A leucine on a β-strand, flanked two places away by a glutamate and a proline, marks this site on the PRC barrel domain of ribosome maturation factor RimM from Frankia casuarinae.

Target: VEMWWDRDLVGLRAVTTAGMLLGHVTDIIHSPAGDLLAIGGPDGGEHLVPFVRDIVPTVDPPAGRIVVDPPPGL

Starting minibinder: SRSLLDALERLVKQLGEPARRKVLELLRKIVDSDSPDEAEKHIKALRKYSISVMWPAEGMLGDAREAGGKEAFKEMKRKIKRVLGLDQ

The predicted pose of the binder on its target:
């Protein structure tokens, strides 16, 4: 289990497990119920995903990347 | 870092029709709910139209439940009501 600061995550490339680019992490939204990652796409669209291993199996700041395993409809 | 409400507003603004209309209808039902359990049913229904919208709404309800009491639930509804003002 790794602990990451917001500054370590903002800017990372977000790709899906299928290799599709979702965009880049723009923000982490912290709440008592848990954290959400905001991912800004190339066309200005935004995705929000729960920051949990089921949805984000890989967090690799040295490689500049996170991997997202999106549920249907994401 | 920004709030769950700001995230919800942004996501609703980026939705196209008919998904945006359906999402706004569900947000109205959340605002009209008399209990967190009732609101939760409408929040879960958001998944059908936008799972990305559902997650911050779930977070807002979760935060209200953690805070507890009727005032926290009313405050959550007031915040969501502001999002409904985007449909002008």
């Amino acid at each position: 289990v790794e602990m990451w600061w917001d500054r370590d995550l903002v800017g990372l490339r977000a790709v899906t497990t299928a290799g599709m680019l979702l965009g880049h992490v723009t923000d982490i939204i912290h709440s008592p119920a848990g954290d959400l990652l905001a991912i800004g796409g190339p066309d200005g669209g935004e995705h929000l995903v729960p920051f949990v291993r089921d949805i984000v199996p890989t967090v690799d700041p040295p490689a500049g990347r996170i991997v997202v395993d999106p549920p249907p409809g994401l | 870092s920004r709030s769950l409400l700001d995230a919800l507003e942004r996501l609703v603004k980026q939705l196209g029709e008919p998904a945006r209309r359906k999402v706004l209808e569900l947000l109205r039902k959340i605002v009209d709910s008399d209990s967190p359990d009732e609101a939760e049913k409408h929040i879960k229904a958001l998944r059908k139209y936008s799972i990305s919208v559902m997650w911050p709404a779930e977070g807002m309800l979760g935060d209200a439940r953690e805070a507890g009491g009727k005032e926290a639930f009313k405050e959550m509804k007031r915040k969501i009501k502001r999002v409904l003002g985007l449909d002008q």

However plausible, all structures and binding effects here are computed, not measured. Each design mutates the reference, the best binder so far. Residues belong to the binder unless marked as the target's.

How do S1→N in the opening loop and L4→E and R10→K in helix 1 fare?

Prediction: The design ranks far lower. It has no reliable pose. Originally, S1 hydrogen-bonds to the target's I28 backbone, L4 rests on target I29 and S31, and R10 pairs with target E46. Placing a charge against isoleucine may be costly.

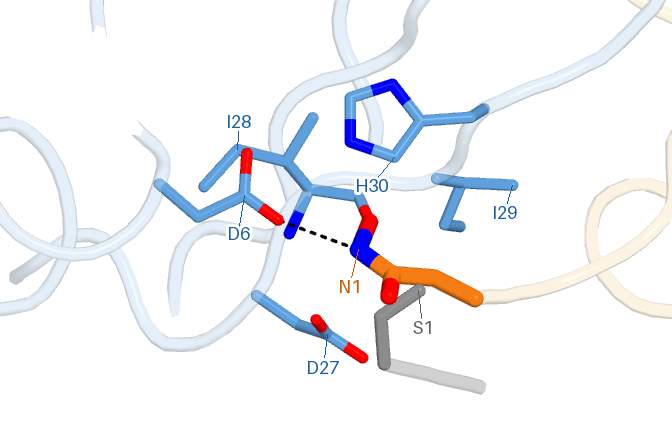
S1→N, with the old side chain gray, the new orange, and target residues including D27, I28 and I29 blue. The close-ups each come from a single predicted structure, whose polar contacts are dashed; only those that persist from model to model count as bonds in the text.

What about A7→V in helix 1 with I51→P and W55→Y in helix 4?

Prediction: Computed binding goes down sharply. No dependable pose emerges. In the reference, I51 meets target P71 and L74, while W55 spans target L36, L48, V49, P50 and P71. Proline may distort the helix carrying both.

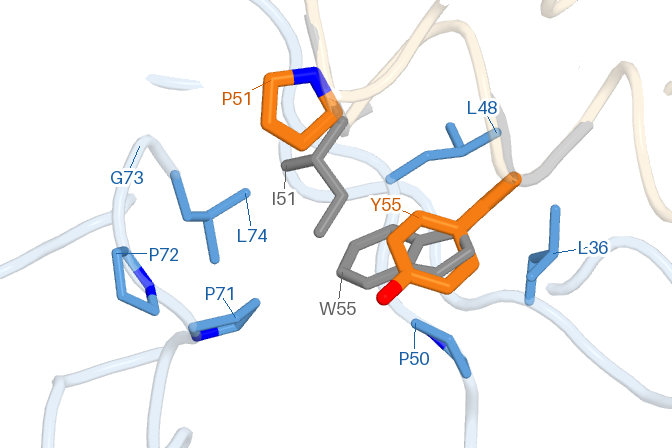
W55→Y and I51→P overlaid on the reference pose, near target P50, P71 and L74.

What follows from Q14→R in helix 1, I51→T and P56→A?

Prediction: The design ranks higher and becomes the reference. Residue 14 shifts its hydrogen bond from the backbone of target E46 to that of G44. T51 and A56 make little contact, but S52 gains packing and a backbone bond at target L48, and D63 bonds to target S31. Smaller side chains may let helix 4 settle differently.

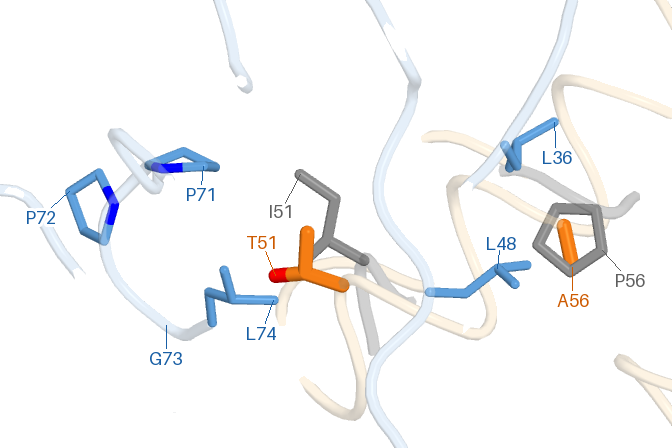
I51→T and P56→A beside target L36, L48, P71 and L74.

What do G59→H and E66→K do in helix 4?

Prediction: They are expected to enhance affinity, and both carry forward. Where glycine only grazes target A33, H59 lies against target A33, G34, L36 and P50, plausibly filling a gap. K66 keeps glutamate's contacts with target P32 and A33. Neither mutation's share is isolated.

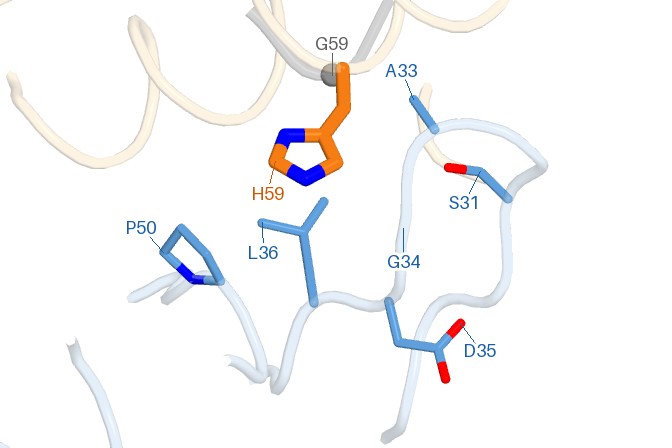
G59→H among target A33, G34, L36 and P50.

How do S1→Y, H59→M and D63→R compare?

Prediction: They are predicted to be strongly deleterious. Y1 trades serine's bond for contacts with target D27 and I29, and M59 misses target P50. R63 loses aspartate's hydrogen bonds to target S31 and the A33 backbone, suggesting this loop suits a short acceptor.

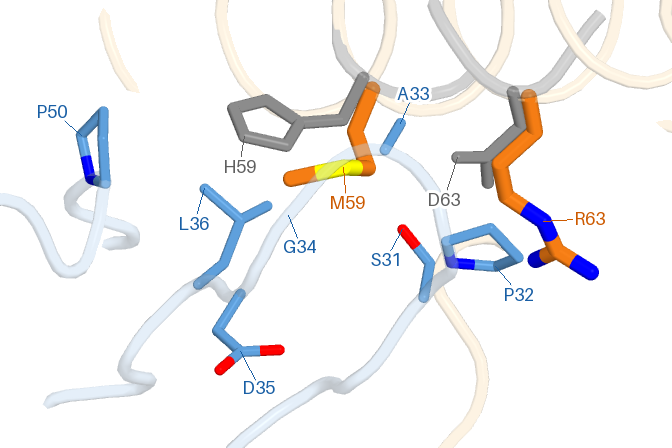
H59→M and D63→R along target S31 to L36.

Where do R14→Q and S52→Q rank?

Prediction: About level with the reference, which stays. Q14 returns to target E46. Q52 keeps the bond to the target's L48 backbone but shifts its packing to target L74. Gains and losses may cancel.

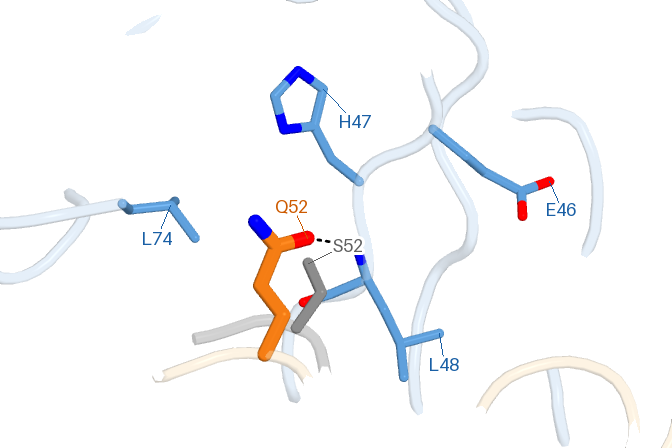
S52→Q near target H47, L48 and L74.

What happens with L11→Y and T51→R?

Prediction: The design ranks far lower. Y11 retains leucine's partners, target E46 and L48, and R51 engages target P71 and P72. However, A7 and S52 leave target L48 and S1 loses its bond, so the added bulk may displace the binder.

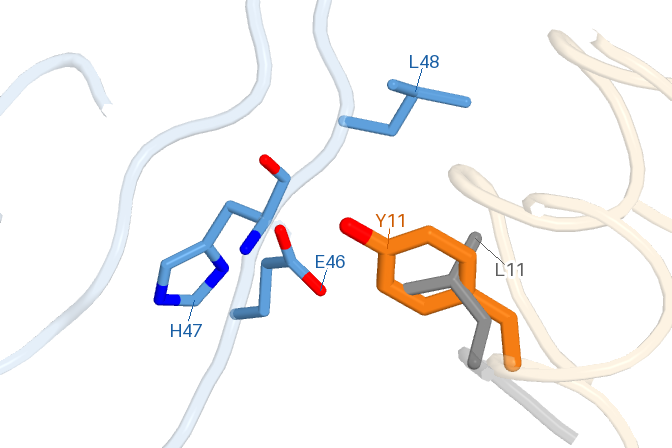
L11→Y against target E46, H47 and L48.

And A56→V with K66→E?

Prediction: Computed binding drops steeply. The pose is too uncertain to assign contacts. Since earlier references accommodate E66, suspicion falls on valine, whose branching may fit poorly in the helix beside target L48.

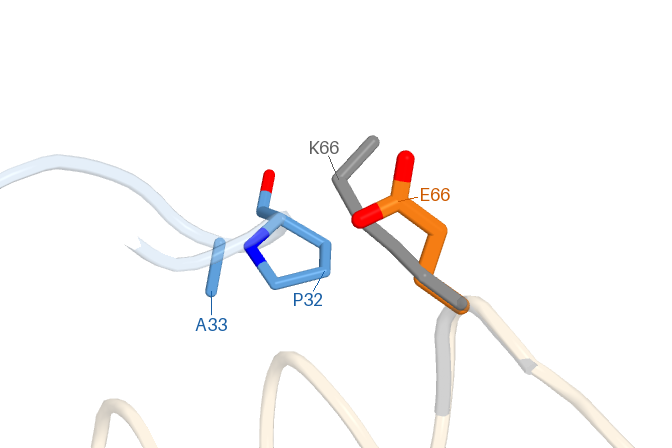
K66→E overlaid on the reference pose, beside target P32 and A33.

How does the opening loop respond to S1→R and S3→F?

Prediction: The pair is expected to reduce affinity. R1 gives up serine's bond to target I28 without finding a stable partner, and F3, like serine, only brushes target I29. A7 also loses target L48.

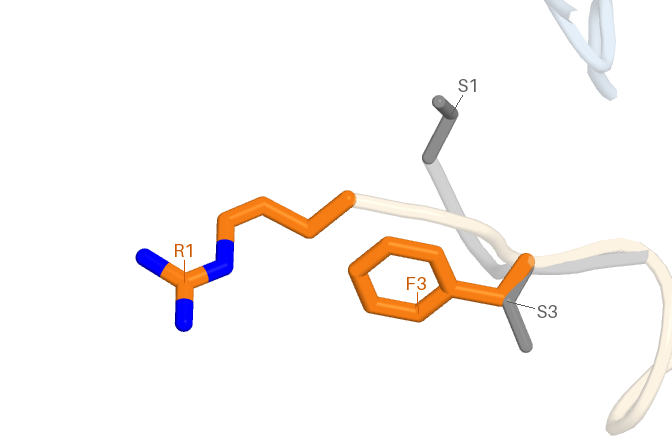
S1→R and S3→F, with the reference binder overlaid on the new pose and no target residue close enough to draw.

What is the effect of S1→K, A7→I and W55→F?

Prediction: The design ranks lower. I7 adds contact with target I29, but K1 loses the bond to target I28, and the smaller F55 ring misses target L48. Although T51 and H59 gain hydrogen bonds, L4, L11 and H59 lose packing.

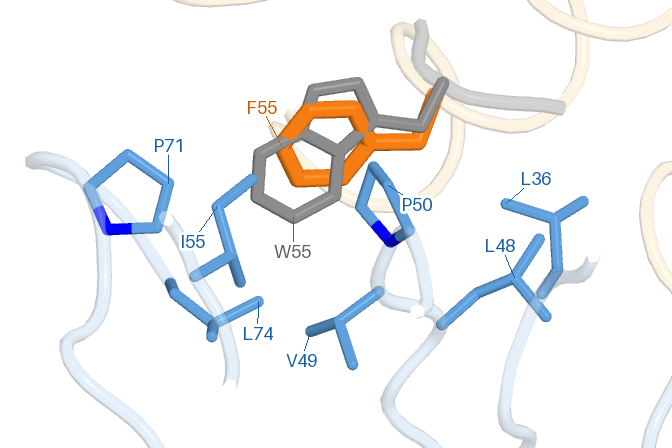
W55→F among target L48, V49, P50, I55 and P71.

What about R14→Q with K66→I?

Prediction: Computed binding goes up, making this the reference. Q14 exchanges the bond to target G44 for packing and a backbone bond at target E46. I66 touches target P32 and A33 as lysine does, and may better suit their nonpolar surface. R14→Q also appears in a neutral pair, which points tentatively to isoleucine.

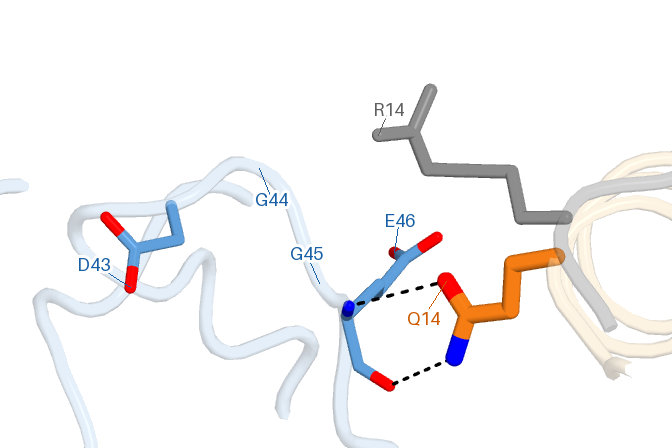
R14→Q beside target G44, G45 and E46.

How do S52→Q, G62→A and I66→K fare?

Prediction: They are predicted to be deleterious. Q52 keeps its backbone bond but leans on target H47 and L74 instead of L48, while L11 loses target E46. Contacts at 62 and 66 are unchanged and explain little.

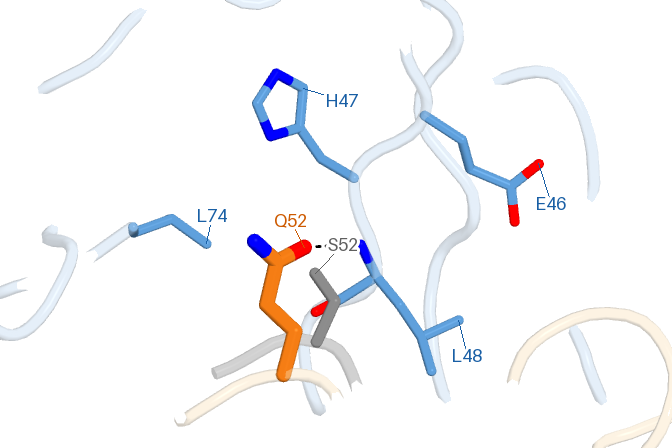
S52→Q with target E46, H47, L48 and L74.

What follows from L4→P and W55→Q?

Prediction: The design ranks far lower. Of tryptophan's partners, target V49, P50, I55 and P71, glutamine keeps only P50, probably a poor match for this hydrophobic patch. P4 still meets target I29 but may disturb helix 1, where Q14 releases target E46.

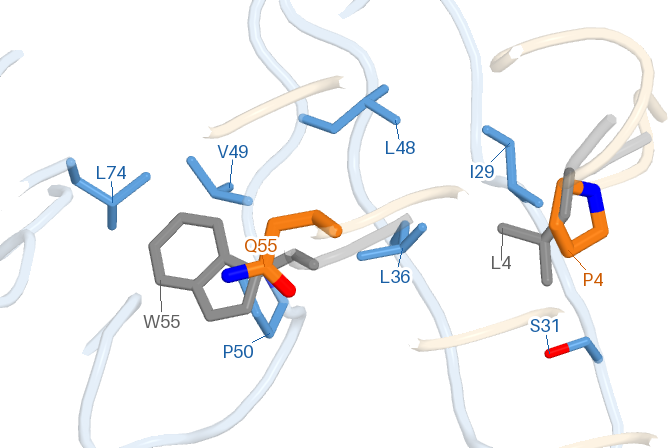
W55→Q and L4→P with target I29, S31, V49 and P50.

Where do S52→Q, H59→G and I66→E rank?

Prediction: Far below the reference. Q52 again shifts toward target L74, glycine forfeits histidine's broad packing, and E66 retains target P32 but not A33. Reduced coverage of that loop is a likely cause.

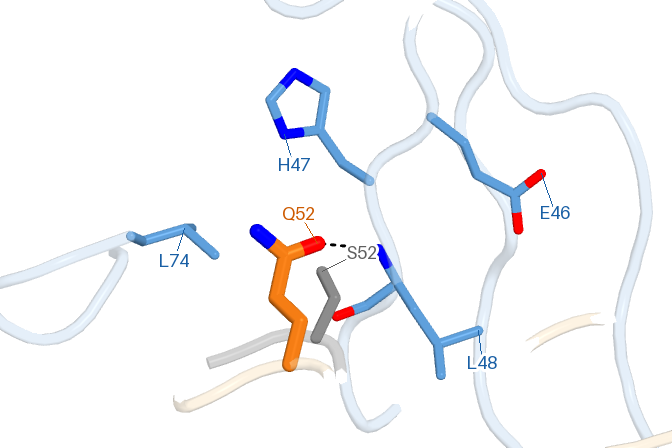
S52→Q beside target L48 and L74.

What do R2→F, R47→E and I66→P do?

Prediction: They are expected to reduce affinity greatly. F2 keeps its backbone bond to target D27 but cannot form arginine's salt bridges with target D27 and E46. P66 loses hold of the target and may disrupt helix 4. Residue 47, in helix 3, remains peripheral.

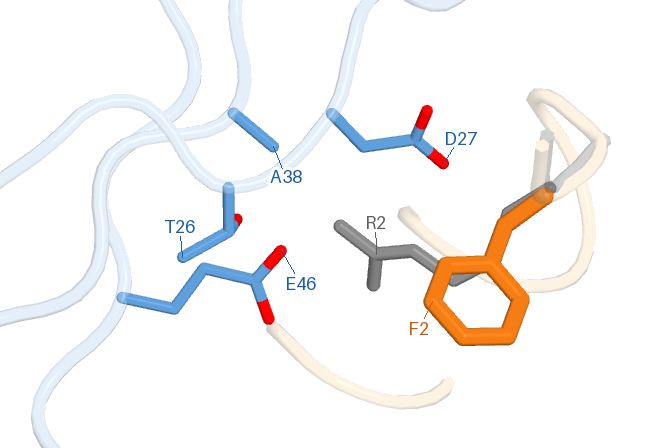
R2→F near target D27 and E46.

And A7→M with R47→E?

Prediction: The pair is predicted to be neutral and is not kept. Methionine extends beyond alanine's partner, target L48, to target I29 and A38, without evident net benefit. E47 only skims target P71.

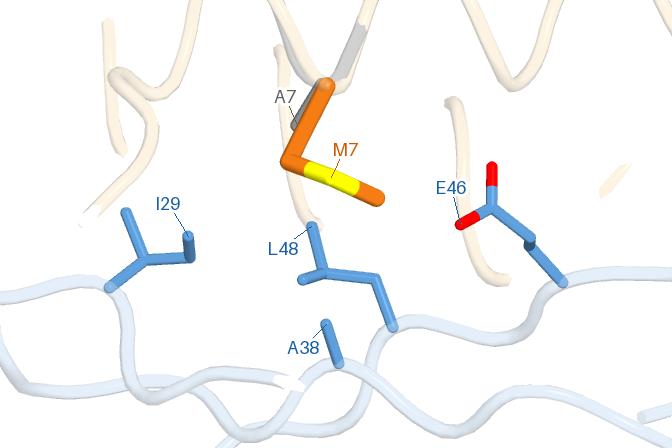
A7→M among target I29, A38 and L48.

How do S52→E, W55→Y and I66→A compare?

Prediction: Computed binding goes down. E52 adds a hydrogen bond to target H47 and Y55 keeps tryptophan's partners, but A66 scarcely reaches target P32, and L11 loses target E46. Less nonpolar surface at 55 and 66 may outweigh the gains.

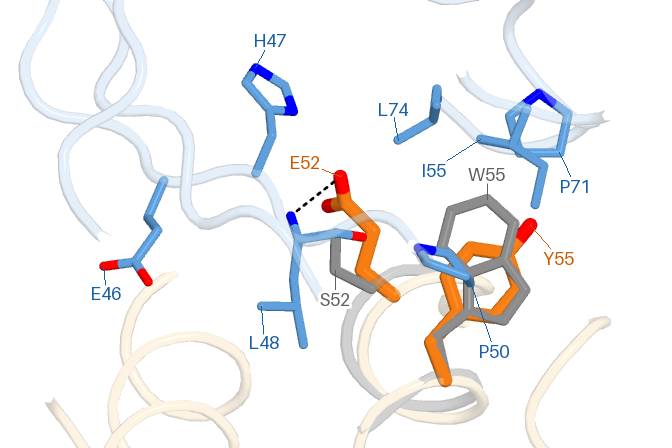
W55→Y and S52→E with target H47, L48, P50 and P71.

The best design of the series carries I51→T, P56→A, G59→H and E66→I, with glutamine restored at 14. It ranks far above the start, and its interface is confidently modelled.

Best design: SRSLLDALERLVKQLGEPARRKVLELLRKIVDSDSPDEAEKHIKALRKYSTSVMWAAEHMLGDARIAGGKEAFKEMKRKIKRVLGLDQ

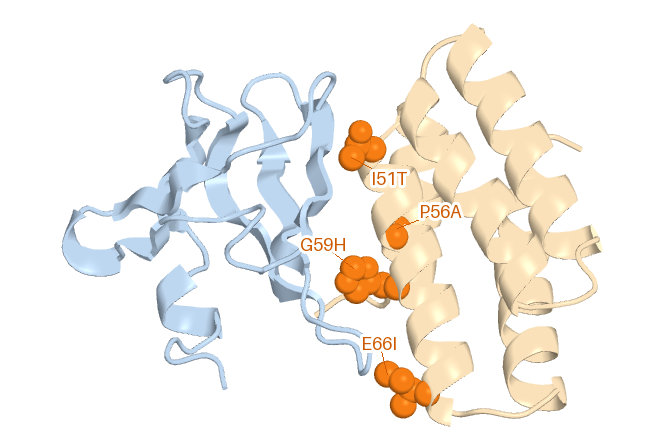
The whole complex, target pale blue and binder pale orange, with side chains that differ from the start as orange spheres.

The predictions favor a large aromatic at 55 over target V49, P50, I55 and P71, with histidine at 59, aspartate at 63 and a nonpolar side chain at 66 along the target's S31 to L36 stretch. Along the strands, they favor S1, Q14 and S52 for hydrogen bonds to the backbone, R2 and R10 for the acidic side chains, and L4, A7 and L11 for packing around target I29 and L48. Positions 51 and 56 appear best kept small.

They disfavor prolines introduced into the contacting helices, long basic residues at 1, and trading away salt bridges or nonpolar coverage. Because the mutations come in groups, each preference remains an inference.